# Side-chain replacements in a minibinder against an archaeal glyoxalase-family protein

The target is an archaeal protein of the glyoxalase/bleomycin resistance protein/dioxygenase superfamily.

Target sequence, possibly a single domain: MHFHIPVDDMARAKKFYKNIFGWEIKETGMGMDFQLVTTTPTDEEGMPLEPGGINGGLYKRERPEQTQSVVINVPSIDDYLKKIEKAGGKVIQQKMPVEDFGFYAMIADTEGNVIGLWEDVE

Starting binder, 79 residues: HRRLKYTLRAKLRRKGKNKKKLSGKLRQLIKELVDYAHHRIRNRARDLGIDPDSVTITTVRVERSDDGIVTLIFDIEVD

The binder lays a helix across the target's strands, covering His2, His4, Phe34, Val71 and Tyr104 and reaching the charged loop residues Asp33, Glu62 and Arg63. One binder strand meets target Thr28, and another runs alongside target Gln93 to Glu99.

All structures and outcomes here come from computation, with nothing measured in an assay. Each mutant is made from, and compared with, the parent: the best design so far. Replacements are always in the binder, and the partners they touch belong to the target.

## Mutant 1

Lys20Asp, Leu26Asn and Leu33Phe change residues that rest on target Glu44, Phe101 and the Met30/Phe34 pair, respectively. The mutant is predicted to destabilize the complex. Phe33 adds a contact with Thr28, but Asp20 and Asn26 lose their partners. Short polar side chains probably serve poorly here, especially an acid near a glutamate.

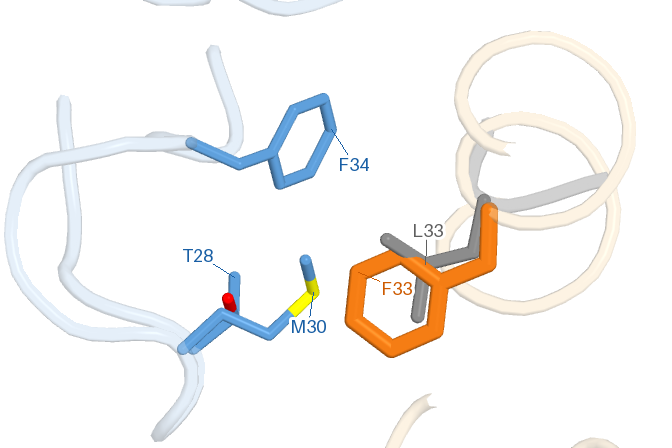
Leu33Phe, with the old side chain gray, the new one orange, and target Thr28, Met30 and Phe34 blue. Only one of the repeated predictions is pictured each time, with dashes for its possible hydrogen bonds; the text goes by what most predictions agree on, which may be fewer bonds.

## Mutant 2

Lys15Arg and Lys31Glu replace lysines paired with target Glu24 and Asp120, while Arg46Ile removes a positive charge beside Arg63. Predicted stability is about the same. Both salt bridges go, but Glu31 hydrogen-bonds to Trp118 and Ile46 meets Arg63 without repulsion, so gains may offset losses.

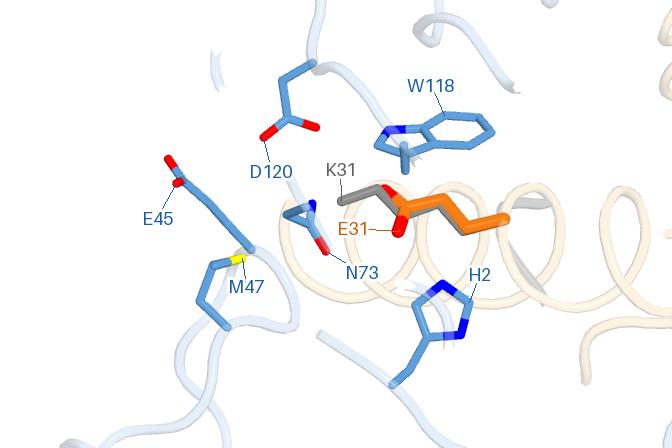
Lys31Glu near target His2, Trp118 and Asp120.

## Mutant 3

Lys15Met removes the charge paired with target Glu24, and Ser23Gln alters a residue that grazes Glu44. The prediction hardly moves. Neither new residue makes a firm contact, suggesting that the Lys15 salt bridge is dispensable.

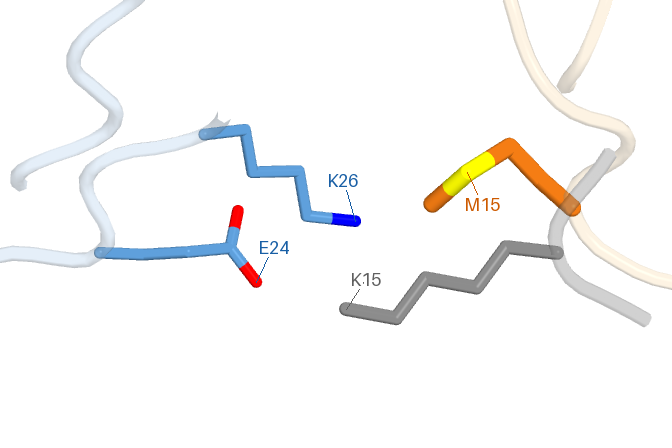
Lys15Met with target Glu24 and Lys26.

## Mutant 4

Lys11Phe and Ile57Val change residues whose backbones bond to target Thr28 and Gln93; Ile57 also leans on Met96. The modelled complex is about as stable as before. These contacts all survive, plausibly because backbone bonds need no particular side chain and valine still reaches Met96.

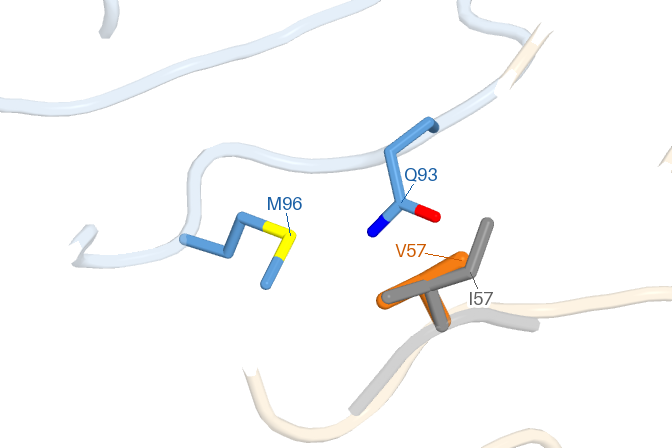
Ile57Val beside target Gln93 and Met96.

## Mutant 5

The replacements are Arg40His, Asn43Trp and Val62Tyr. In the parent, Arg40 forms salt bridges with target Asp33 and Glu62, Asn43 bonds to Gln66, and Val62 touches Glu99 and Phe101. Together they are predicted to destabilize the complex. Tyr62 keeps its partners, but Trp43 loses the hydrogen bond and His40 holds only a hydrogen bond to Glu62. The missing salt bridges are a likely cost.

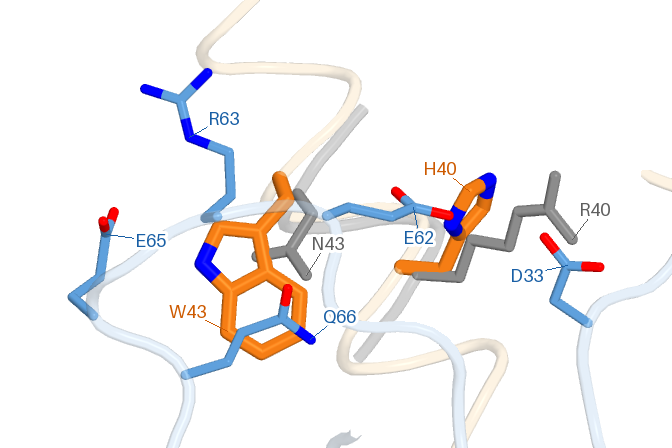
Asn43Trp and Arg40His near target Asp33, Glu62, Arg63 and Gln66.

## Mutant 6

Asp35Lys replaces a residue bonded to target His4 and Tyr104. It comes with Asp47Asn, at a salt bridge to Arg63, and Val62Glu, beside Glu99 and Phe101. A large destabilization is predicted. The binder can no longer be placed reliably, so contacts offer no explanation. A long lysine may fit poorly at position 35, or the new glutamate may repel Glu99.

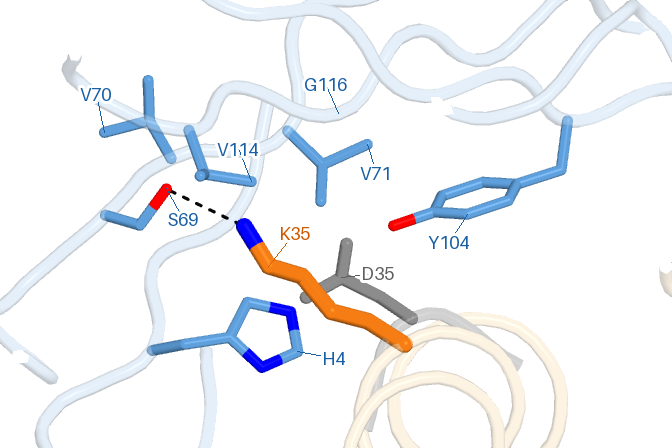
Asp35Lys with target His4, Val71 and Tyr104.

## Mutant 7

Gln28Tyr, Glu32Pro and His39Arg all lie in the helix. Gln28 touches target Leu36 and Val37; Glu32 bonds to His4 and Gly56 amid His2, Phe34 and Leu36; His39 covers Met106 and Val114. This set is predicted to destabilize the complex severely. Tyr28 and Arg39 find new hydrogen bonds, but Pro32 retains only His2. Proline probably leaves this site underfilled and may strain the helix.

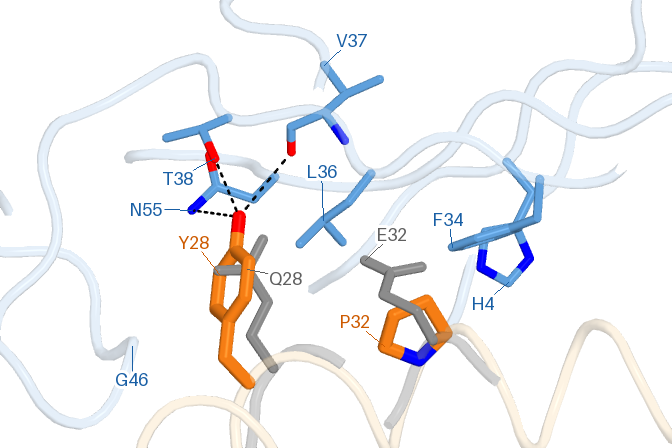
Gln28Tyr and Glu32Pro near target His4, Phe34, Leu36 and Thr38.

## Mutant 8

Lys25Arg, Gln28Arg and Thr59Arg introduce arginines. Lys25 engages target Glu24 and Thr38, Gln28 meets Leu36 and Val37, and Thr59 only brushes Met96. The mutant is predicted to stabilize the complex and becomes the parent, carrying all three forward.

Arg25 gives up both bonds, but Arg28 takes over the one to Thr38. Arg59 lies against Pro97, and binder Val60 gains a backbone hydrogen bond to that proline. Better strand pairing may contribute, though no replacement is tested alone.

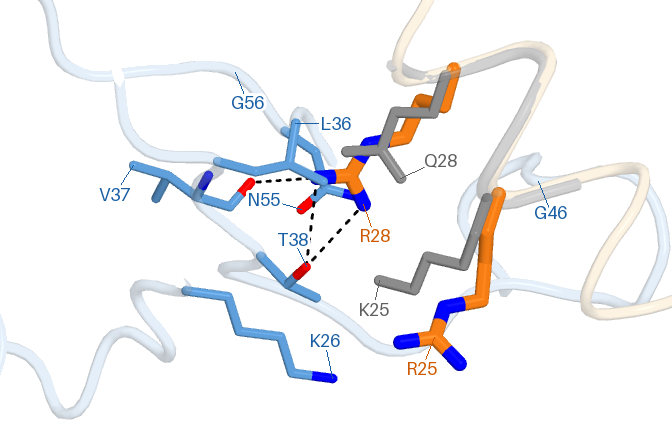
Gln28Arg and Lys25Arg near target Lys26, Leu36, Val37 and Thr38.

## Mutant 9

Leu26Ile and Ile30Arg alter residues resting on target Phe101, and Arg40Met removes the charge paired with Asp33 and Glu62. The computed complex is less stable. Arg30 still reaches Phe101, but Ile26 does not, and Met40 lies against Tyr59 and Glu62. Its packing may be a poor substitute for salt bridges.

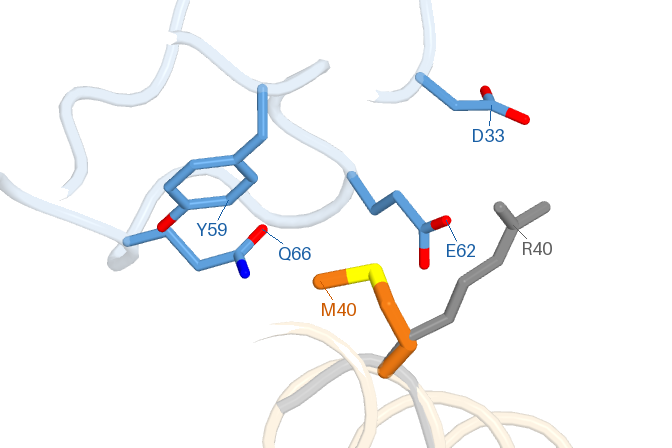
Arg40Met with target Asp33, Tyr59 and Glu62.

## Mutant 10

Arg9Lys changes a marginal contact with target Met30, Glu32Arg a residue bonded to His4, and Val62Thr one touching Glu99 and Phe101. Destabilization is predicted. Arg32 keeps the surrounding packing but loses His4, Thr62 trades Phe101 for another bond to Glu99, and binder Arg28 loses several contacts. A long cation at position 32 may disturb that neighbouring arginine.

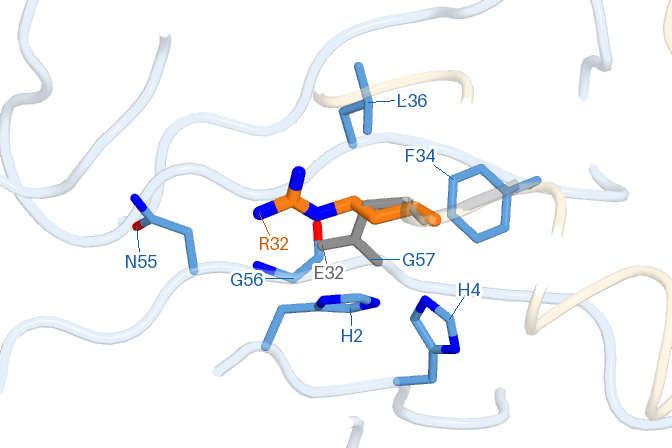
Glu32Arg among target His2, His4, Phe34 and Gly56.

## Mutant 11

Lys31Met replaces a residue lying on target His2 and Trp118, and Glu32Leu removes the carboxylate bonded to His4. The predicted effect is neutral, so the parent stays. Met31 adds Val71, while Leu32 packs against His4 and bonds to it through the backbone. Nonpolar contact apparently can stand in for this charged pair.

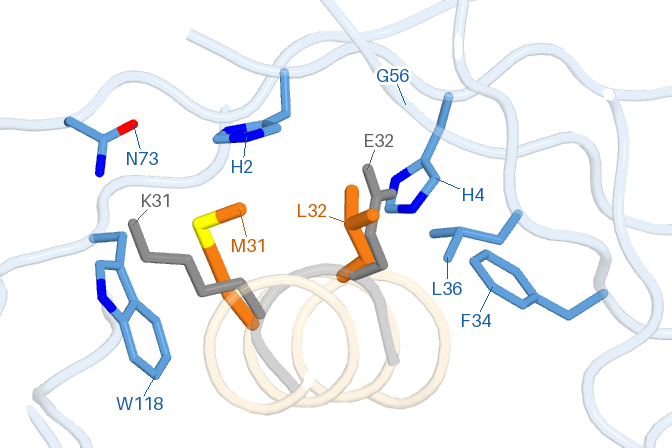
Glu32Leu and Lys31Met near target His2, His4, Phe34 and Trp118.

## Mutant 12

Gly24Asp, Tyr36Ala and Ile57Met come together. Gly24 skims target Glu44 to Gly46, Tyr36 spans Met30, Asp33, Phe34 and Tyr59, and the Ile57 backbone bonds to Gln93. The combination is predicted to destabilize the complex. Met57 gains packing, but Asp24 has no lasting partner and Ala36 reaches only Tyr59. Losing the broad aromatic ring is a plausible cause.

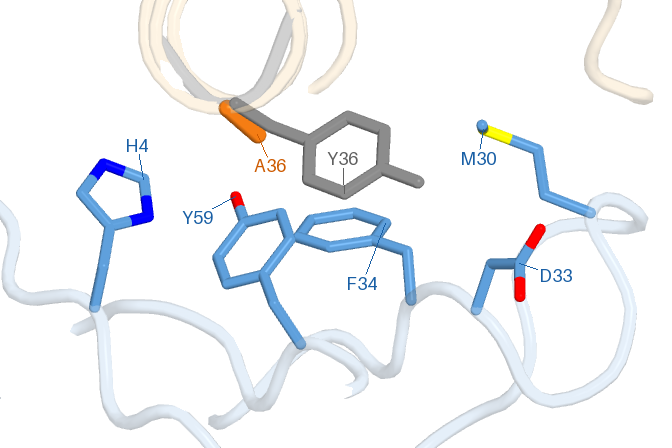
Tyr36Ala with target Met30, Asp33, Phe34 and Tyr59.

## Mutant 13

Lys21Gln changes a residue against target Glu44. Asp35Pro replaces one that bonds to His4 and Tyr104 and touches Val71. The pair is predicted to stabilize the complex, and both replacements pass into the new parent.

Gln21 makes little contact. Pro35 nestles against the same partners as aspartate without the hydrogen bonds, while binder His38 now bonds to Tyr104 and the binder's Glu32 backbone to His4. Proline usually disrupts helices, but here a compact nonpolar ring may avoid the cost of burying a charge. Its effect cannot be separated from that of Gln21.

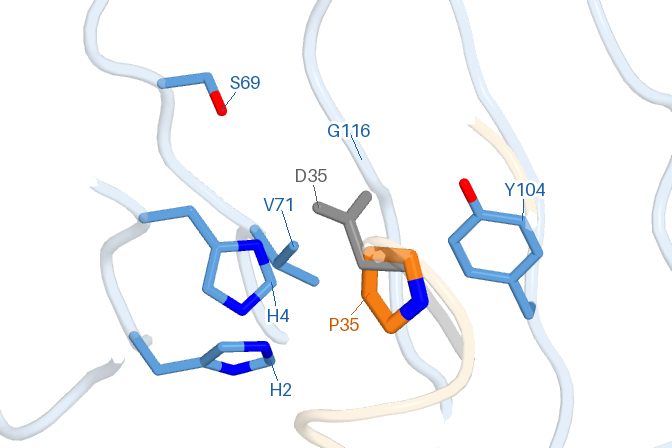
Asp35Pro among target His4, Val71 and Tyr104.

## Mutant 14

Glu32Asn shortens a residue bonded to target His4, Arg59Trp changes the contact with Pro97, and Val62Tyr enlarges a neighbour of Glu99 and Phe101. Predicted stability falls. Both aromatics keep the existing partners, whereas Asn32 loses His2, His4 and Gly56, making it the likeliest cause.

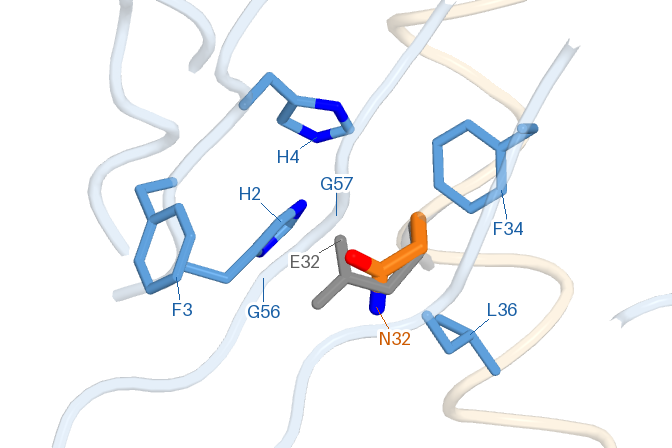
Glu32Asn with target His2, His4, Phe34 and Leu36.

## Mutant 15

Arg27Lys and Ile57Val alter residues lying on target Phe101 and Met96. They are predicted to destabilize the complex. Both contacts persist and Lys27 even adds a salt bridge to Asp120, so local contacts do not explain the result. Hydrogen bonds lost by binder Arg28, Lys31 and His38 may matter. Since Ile57Val was tolerated in mutant 4, on another parent, suspicion leans toward Lys27.

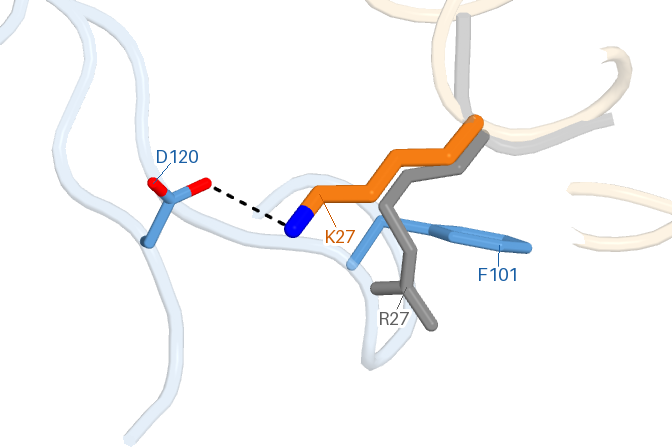
Arg27Lys beside target Phe101 and Asp120.

## Mutant 16

Arg9Tyr changes a residue at the fringe of target Gly29 and Met30, and Arg59Glu reverses the charge beside Pro97. Computed stability is essentially unchanged, and the parent is kept. Glu59 still rests on Pro97, suggesting that this contact needs no positive charge.

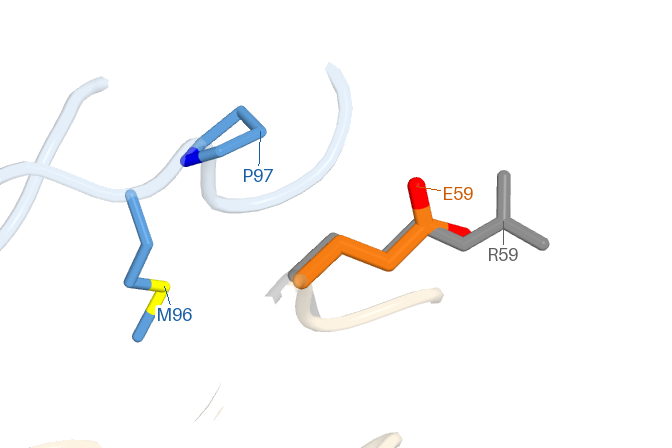
Arg59Glu beside target Met96 and Pro97.

## Mutant 17

Arg40Ile replaces the partner of target Asp33 and Glu62, alongside Arg59Glu at Pro97. The mutant is predicted to destabilize the complex. Glu59 keeps its contact, but Ile40 merely grazes Glu62. Because Arg59Glu was tolerated in mutant 16, the lost salt bridges are the probable reason.

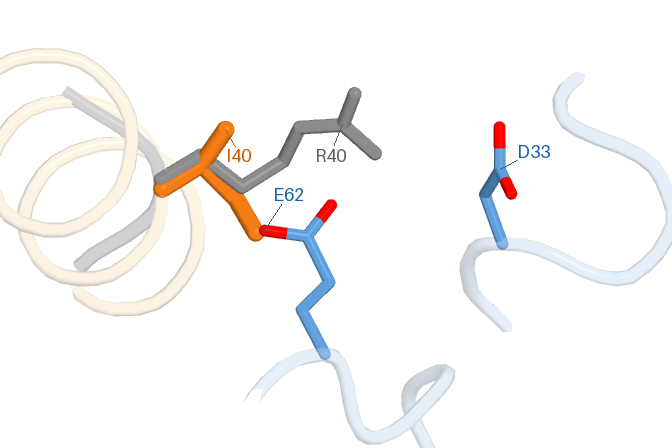
Arg40Ile with target Asp33 and Glu62.

## The final design and what the target wants

The best design is mutant 13, which carries Lys21Gln, Lys25Arg, Gln28Arg, Asp35Pro and Thr59Arg. Its interface is confidently modelled, and it is predicted to form a more stable complex than the starting binder.

Final sequence: HRRLKYTLRAKLRRKGKNKKQLSGRLRRLIKELVPYAHHRIRNRARDLGIDPDSVTITRVRVERSDDGIVTLIFDIEVD

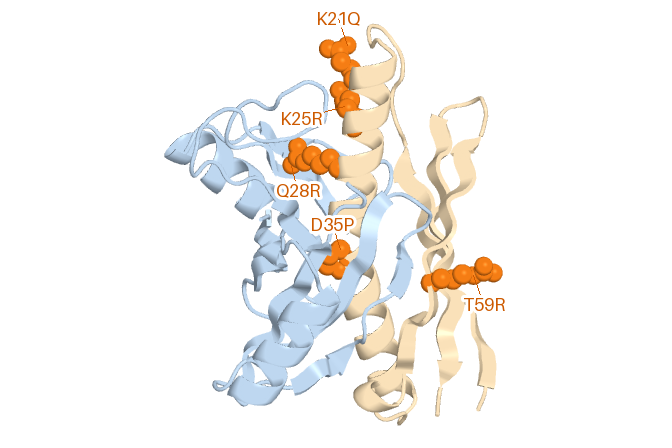
The final complex, with the target pale blue, the binder pale orange, and side chains that differ from the start as orange spheres.

Because replacements came in groups, preferences at single positions are inferences. In the middle of the binder helix, the predictions favor a residue at 32 that stays in contact with target His4, such as glutamate or leucine. They also favor a compact residue such as proline at 35, a broad ring at 36, and arginine at 40 to pair with target Asp33 and Glu62.

Around this core, they favor keeping binder Leu26 and Arg27 against target Phe101, binder Arg28 bonded to target Thr38, and the backbone of binder positions 57 to 62 bonded along target Gln93 to Glu99. Binder positions 9, 11, 15 and 59 appear permissive.

The choices to avoid are proline, arginine or asparagine at 32, lysine at 35, alanine at 36, and an uncharged residue at 40. Valine remains the safest choice at 62, though every alternative was tried alongside another suspect replacement.